The starting design is a nanobody that sits across a helix and a glutamate-rich sheet of its target, ACR from Actinomycetota. All structures and binding changes described here are computed predictions, not observations.

Target sequence: MSESIDFGSVTHFTVGTLGEPGHRVFLLQAGSGSLILTVKVEKTQVLALIQGLAAAVEELPRPHELAGDQVLIGDLTPQWVVGSIEIEVDSITELIEVELEELVAEDEEPDSARFIITREQAAQFAITATRLVERGRPPCPLCGYPLDPEGHSCPRTNGHRAPSL

Starting design: EVQLVESGGGLVQPGGSLRLSCAASGFLFFMRRMSWVRQAPGKGLEWVADINPNGGVKYYVDSVKGRFTISRDNAKKSLYLQMNSLRAEDTAVYYCARPPFGVRGSPNVSHRGQGTLVTVSS

Numbering is sequential along each chain, not by an antibody scheme. In the binder's CDR1, Leu28, Phe30 and Met31 lie against the helix, while Arg32 and Arg33 pair with glutamates on the sheet. CDR2 offers a hydrogen bond from Asn52, and CDR3 lays Phe101 across the strands, with salt bridges from Arg98 and Arg104. Each variant is made from, and compared with, the best design so far, called the reference.

N52D/R104N is predicted to be far worse. In the reference, binder Asn52 hydrogen-bonds to target Ser84, and binder Arg104 pairs with target Glu101 and rests on Pro110. The variant cannot be placed reliably, so its contacts are unknown. Both edits make the binder more negative, which probably suits this acidic surface poorly, but their effects cannot be separated.

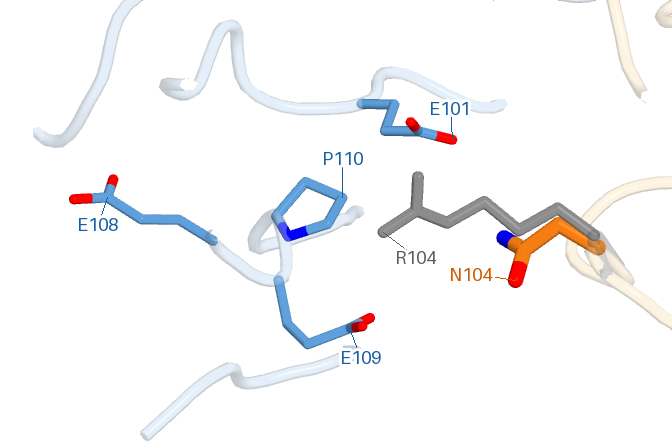
R104N near target Glu101, Glu109 and Pro110, with the variant laid onto the reference pose, the old side chain gray, the new one orange and target residues blue. In every panel, a dashed line is a polar contact in that particular model; only those that persist from model to model count as bonds in the text.

Predicted binding, given F101Y, drops. Binder Phe101 covers target Glu86 to Glu88, Glu97 to Glu99, and Arg114. Tyrosine keeps the charged neighbors but loses the hydrophobic Ile87 and Val98, and binder Asn52 loses its bond to target Ser84. The added hydroxyl may keep the ring from settling as closely.

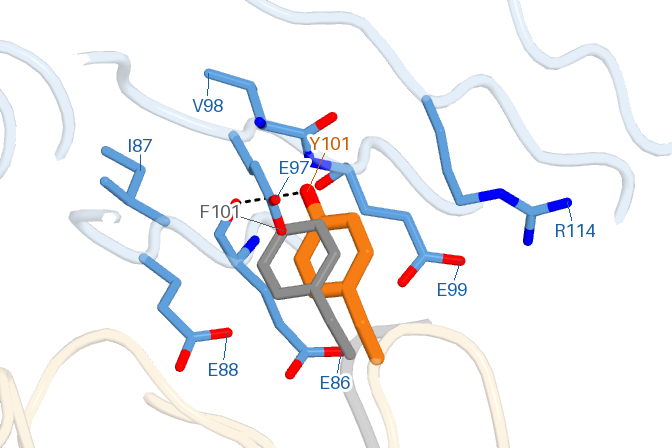
F101Y among target Glu86 to Glu88, Glu97 to Glu99, and Arg114.

The model says M31R greatly weakens the interface. Binder Met31 touches target Gly52 and Ile87, and its backbone hydrogen-bonds to that of Ile87. Arginine gains a salt bridge to target Glu59 but loses the backbone bond. The pose shifts, and binder Leu28, Arg33 and Gly102 also lose contacts. A new charge pair apparently cannot repay that disturbance.

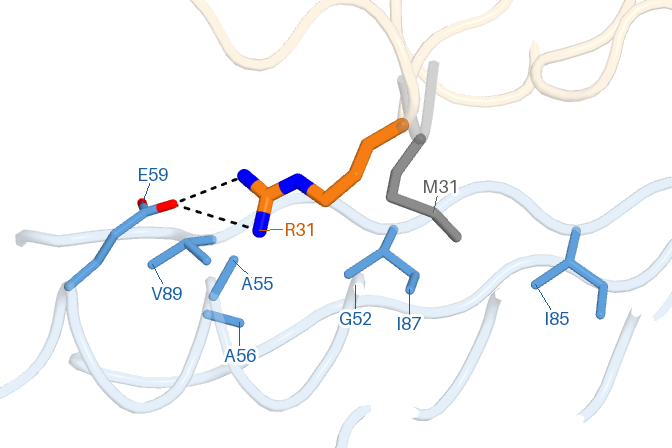
M31R with target Gly52, Glu59 and Ile87.

For G102H/R104Y, the computed call is far worse. At binder position 102, histidine hydrogen-bonds to target Glu99, as the glycine backbone did, and touches Arg114. At 104, tyrosine replaces the salt bridge to target Glu101 with a hydrogen bond. The binder moves, its Arg33 parting from target Glu101 and its Asn52 from target Ser84. Added bulk, lost charge or both could be responsible.

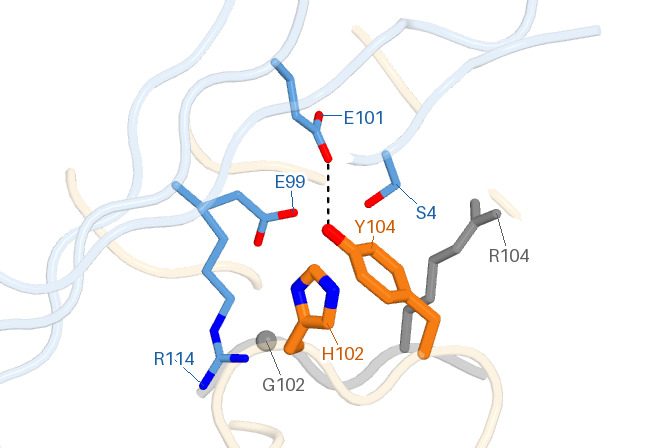
G102H/R104Y near target Glu99, Glu101 and Arg114, with the old binder laid onto the new pose.

With V57I, expected binding rises. Binder Val57 only grazes target Gly83 and Ser84, whereas isoleucine sits against Gly83 and Leu103. The extra carbon seems to close a small gap while preserving the branched shape. This variant becomes the reference.

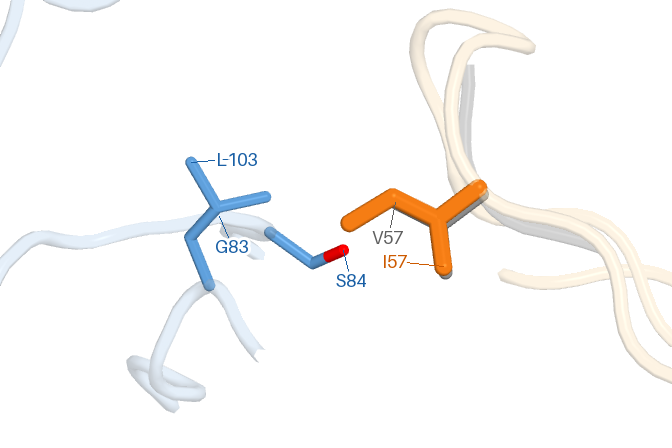
V57I beside target Gly83, Ser84 and Leu103.

According to the model, L28F/F30I weakens the interface sharply. At binder position 28, phenylalanine extends the contact with target Ala56 to Ala55 and Val89. At 30, a ring lying on target Gln51 and Gly52 gives way to an isoleucine that scarcely reaches Gln51. Uncovering the helix is a plausible cost, although neither edit is tested alone.

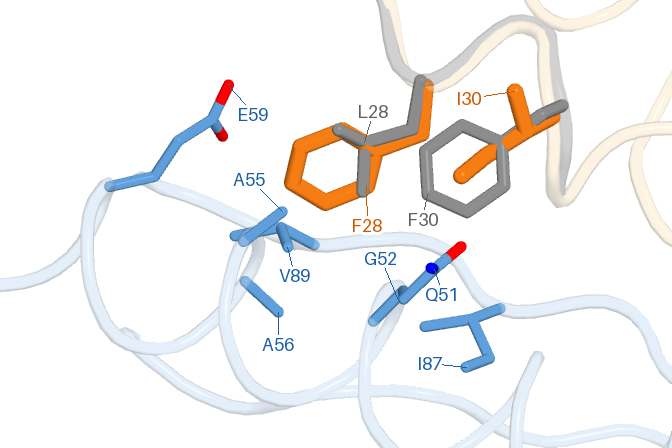
L28F/F30I with target Gln51, Gly52, Ala55, Ala56 and Val89.

R32F is computed to be far worse. Binder Arg32 forms salt bridges with target Glu86 and Glu88, which a neutral ring cannot do, and the variant has no dependable pose. Since this edit stands alone, it suggests that the arginine helps anchor the binder.

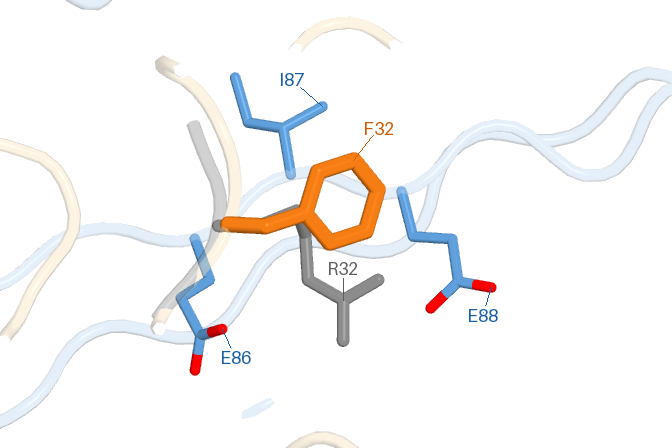
R32F near target Glu86, Ile87 and Glu88, with the variant laid onto the reference pose.

Modelled binding, given R33N/G102K, falls steeply. In the reference, binder Arg33 pairs with target Glu86 and Glu101, and the backbone of binder Gly102 bonds to target Glu99. The variant's placement is too uncertain to yield contacts. Net charge is unchanged, so the location of the charge, or the room available at 102, probably matters.

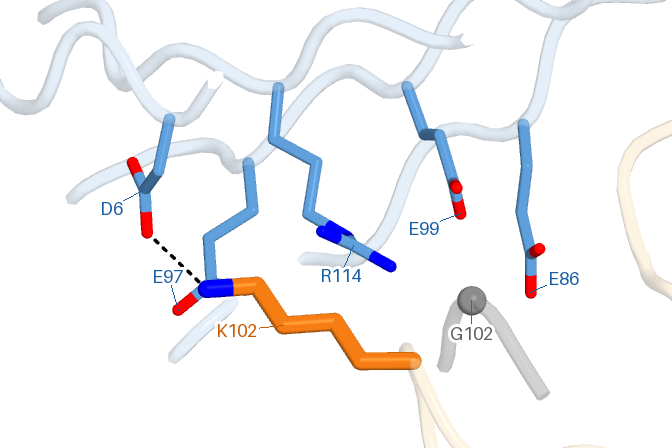
G102K with target Glu86, Glu97, Glu99 and Arg114.

The model finds that M31L strengthens the interface. Leucine no longer touches target Ile85, but keeps Gly52, Ile87 and the backbone bond. Nearby, binder Leu28 trades target Ala56 for Ala55 and Glu59, and binder Arg32 settles against target Glu86, while binder Gly102 loses its bond to target Glu99. The less flexible leucine may seat the loop better, though these mixed changes give no single explanation. M31L joins V57I in the reference.

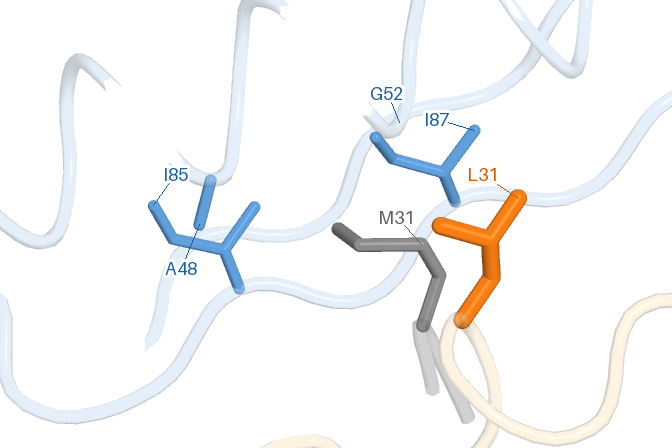
M31L among target Ala48, Gly52, Ile85 and Ile87.

For F30K, the prediction is worse. Binder Phe30 spreads over target Gln51, Gly52 and Ala55, whereas lysine finds no lasting contact. Glycine and alanine leave a flat patch on a helix, which a ring probably covers better than a mobile, charged chain.

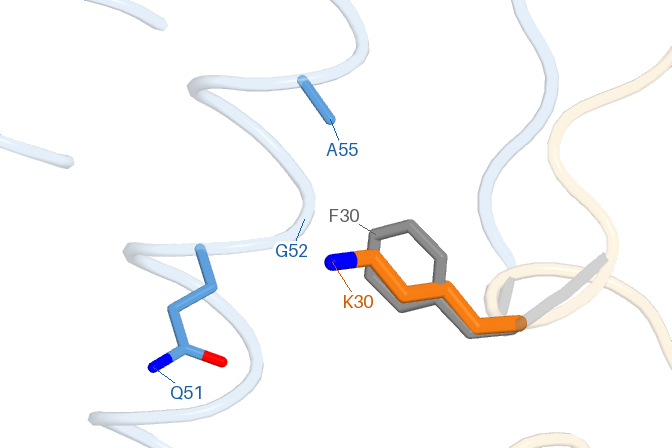
F30K beside target Gln51, Gly52 and Ala55.

With L31Y, predicted binding drops a long way. Tyrosine retains the contacts of binder Leu31 and adds a hydrogen bond to the backbone of target Gly52. However, binder Phe30 loses target Gln51 and Gly52, and binder Leu28 loses target Ala55. The large ring appears to displace its neighbors from the helix.

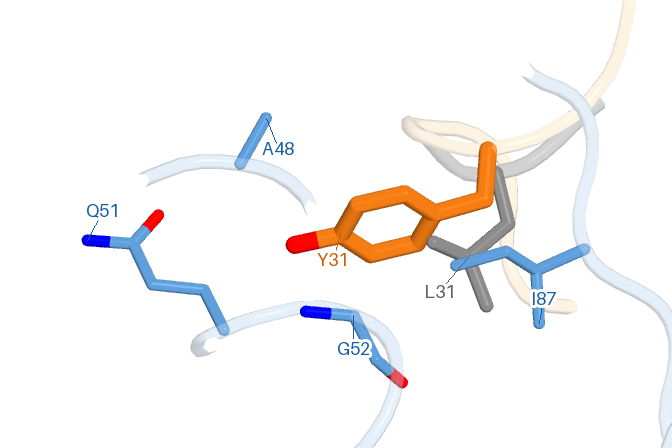
L31Y with target Ala48, Gln51, Gly52 and Ile87.

The model says L31I leaves the interface about as strong as before. Like leucine, isoleucine touches target Gly52 and Ile87 and keeps the backbone bond, so the site seems to accept either branching pattern. The reference retains Leu31.

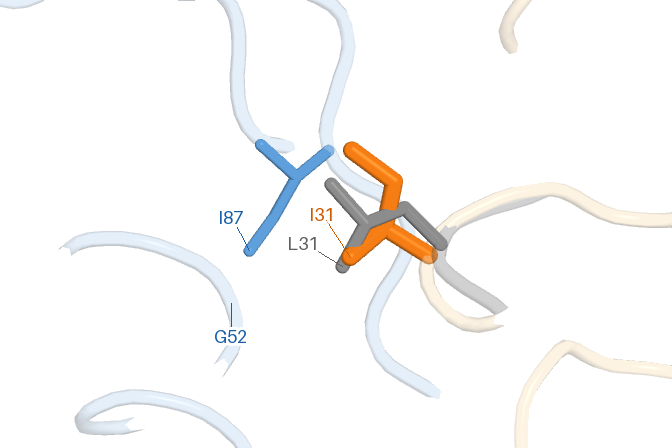
L31I next to target Gly52 and Ile87.

P53D/F101L is predicted to be better. Binder Pro53 rests on target Glu86, whereas aspartate lies against Ser84 and Ile85 and hydrogen-bonds to the Ile85 backbone. Binder Leu101 covers less of the sheet than phenylalanine, keeping target Glu86, Glu88 and Glu97, but its backbone gains a bond to Arg114. CDR1 contacts also move along the target helix, toward Ala48 and Gly52 and away from Ala55 and Glu59. The new hydrogen bonds may explain the gain, but neither edit can be credited alone. Both are carried forward.

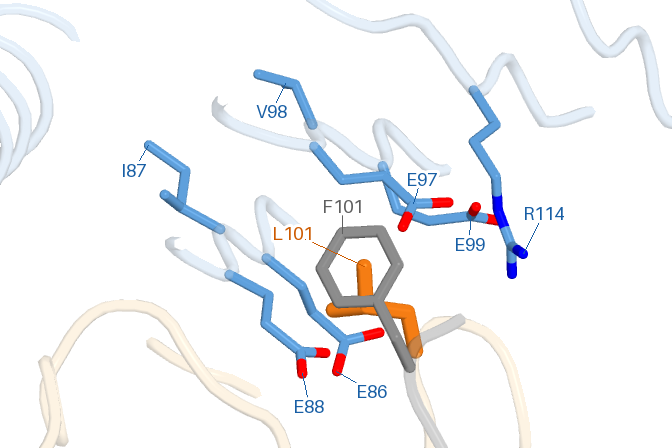
F101L among target Glu86 to Glu88, Glu97 to Glu99, and Arg114.

Computed binding, given G102W, falls sharply. In the current reference, the backbone of binder Gly102 bonds to target Glu86. Tryptophan switches that bond to target Glu99 and leans on Glu99 and Arg114. Meanwhile, binder Leu101 loses its bond to target Arg114, and binder Leu28 and Leu31 lose helix contacts. Making room for so large a side chain seems to unsettle both loops.

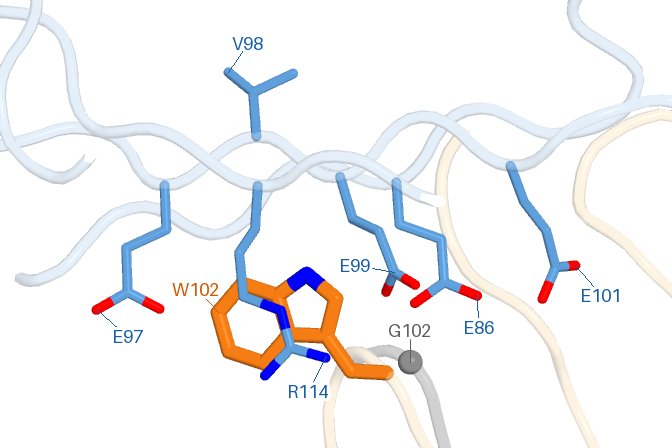
G102W with target Glu86, Glu99 and Arg114.

In the model, L31R/R32V severely weakens the interface. In the reference, binder Leu31 nestles among target Ala48, Ile85 and Ile87, and binder Arg32 pairs with target Glu86 and Glu88. No trustworthy pose emerges for the variant. The result agrees with the separate losses from M31R and R32F, though each edit's share here is unknown.

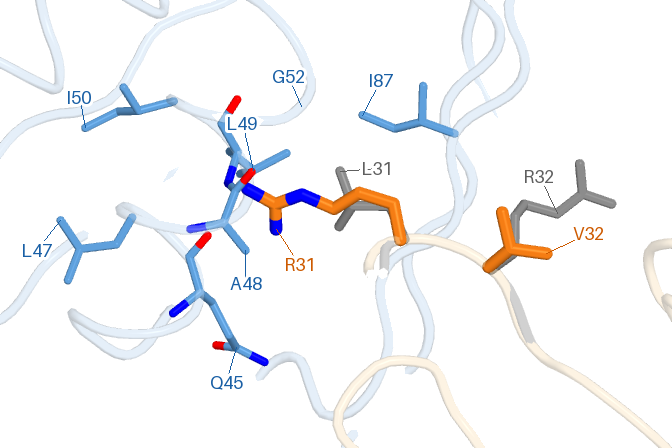
L31R/R32V near target Ala48, Gly52 and Ile87, with the variant laid onto the reference pose.

The best design overall carries M31L/P53D/V57I/F101L. It is predicted to bind far better than the start, and its interface is modelled with confidence.

Final design: EVQLVESGGGLVQPGGSLRLSCAASGFLFFLRRMSWVRQAPGKGLEWVADINDNGGIKYYVDSVKGRFTISRDNAKKSLYLQMNSLRAEDTAVYYCARPPLGVRGSPNVSHRGQGTLVTVSS

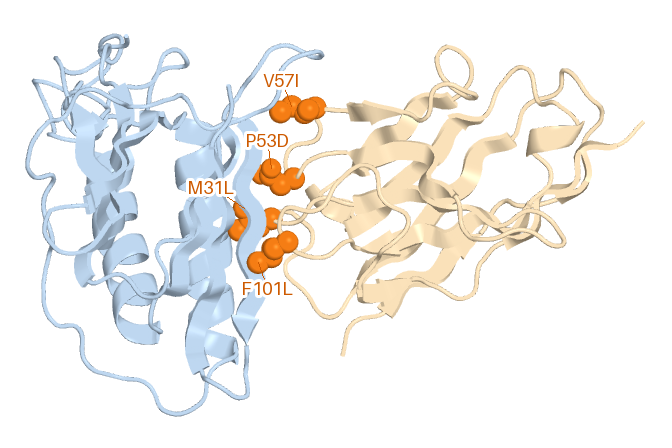
The final complex, with the target pale blue, the binder pale orange and side chains that differ from the start as orange spheres.

Against this target, the predictions favor well-placed positive charge on the sheet and close hydrophobic packing on the helix. Binder Arg32 and Arg33 engage target Glu86, Glu88 and Glu101, while binder Arg104 now pairs with target Glu109. Of these arginines, only Arg32 is tested alone. On the helix side, the model prefers phenylalanine at binder position 30, and leucine or isoleucine at 31 with the backbone bond to target Ile87 intact. Elsewhere in the binder, it favors isoleucine over valine at 57, glycine at 102, and Asp53 together with Leu101.

The edits to avoid, by these predictions, are removing the salt-bridging arginines and placing lysine at binder position 30, arginine or tyrosine at 31, tyrosine at 101, or bulk at 102. A larger side chain can gain a contact of its own while costing its neighbors theirs, so the favored residues are those that let the loops sit on helix and sheet together.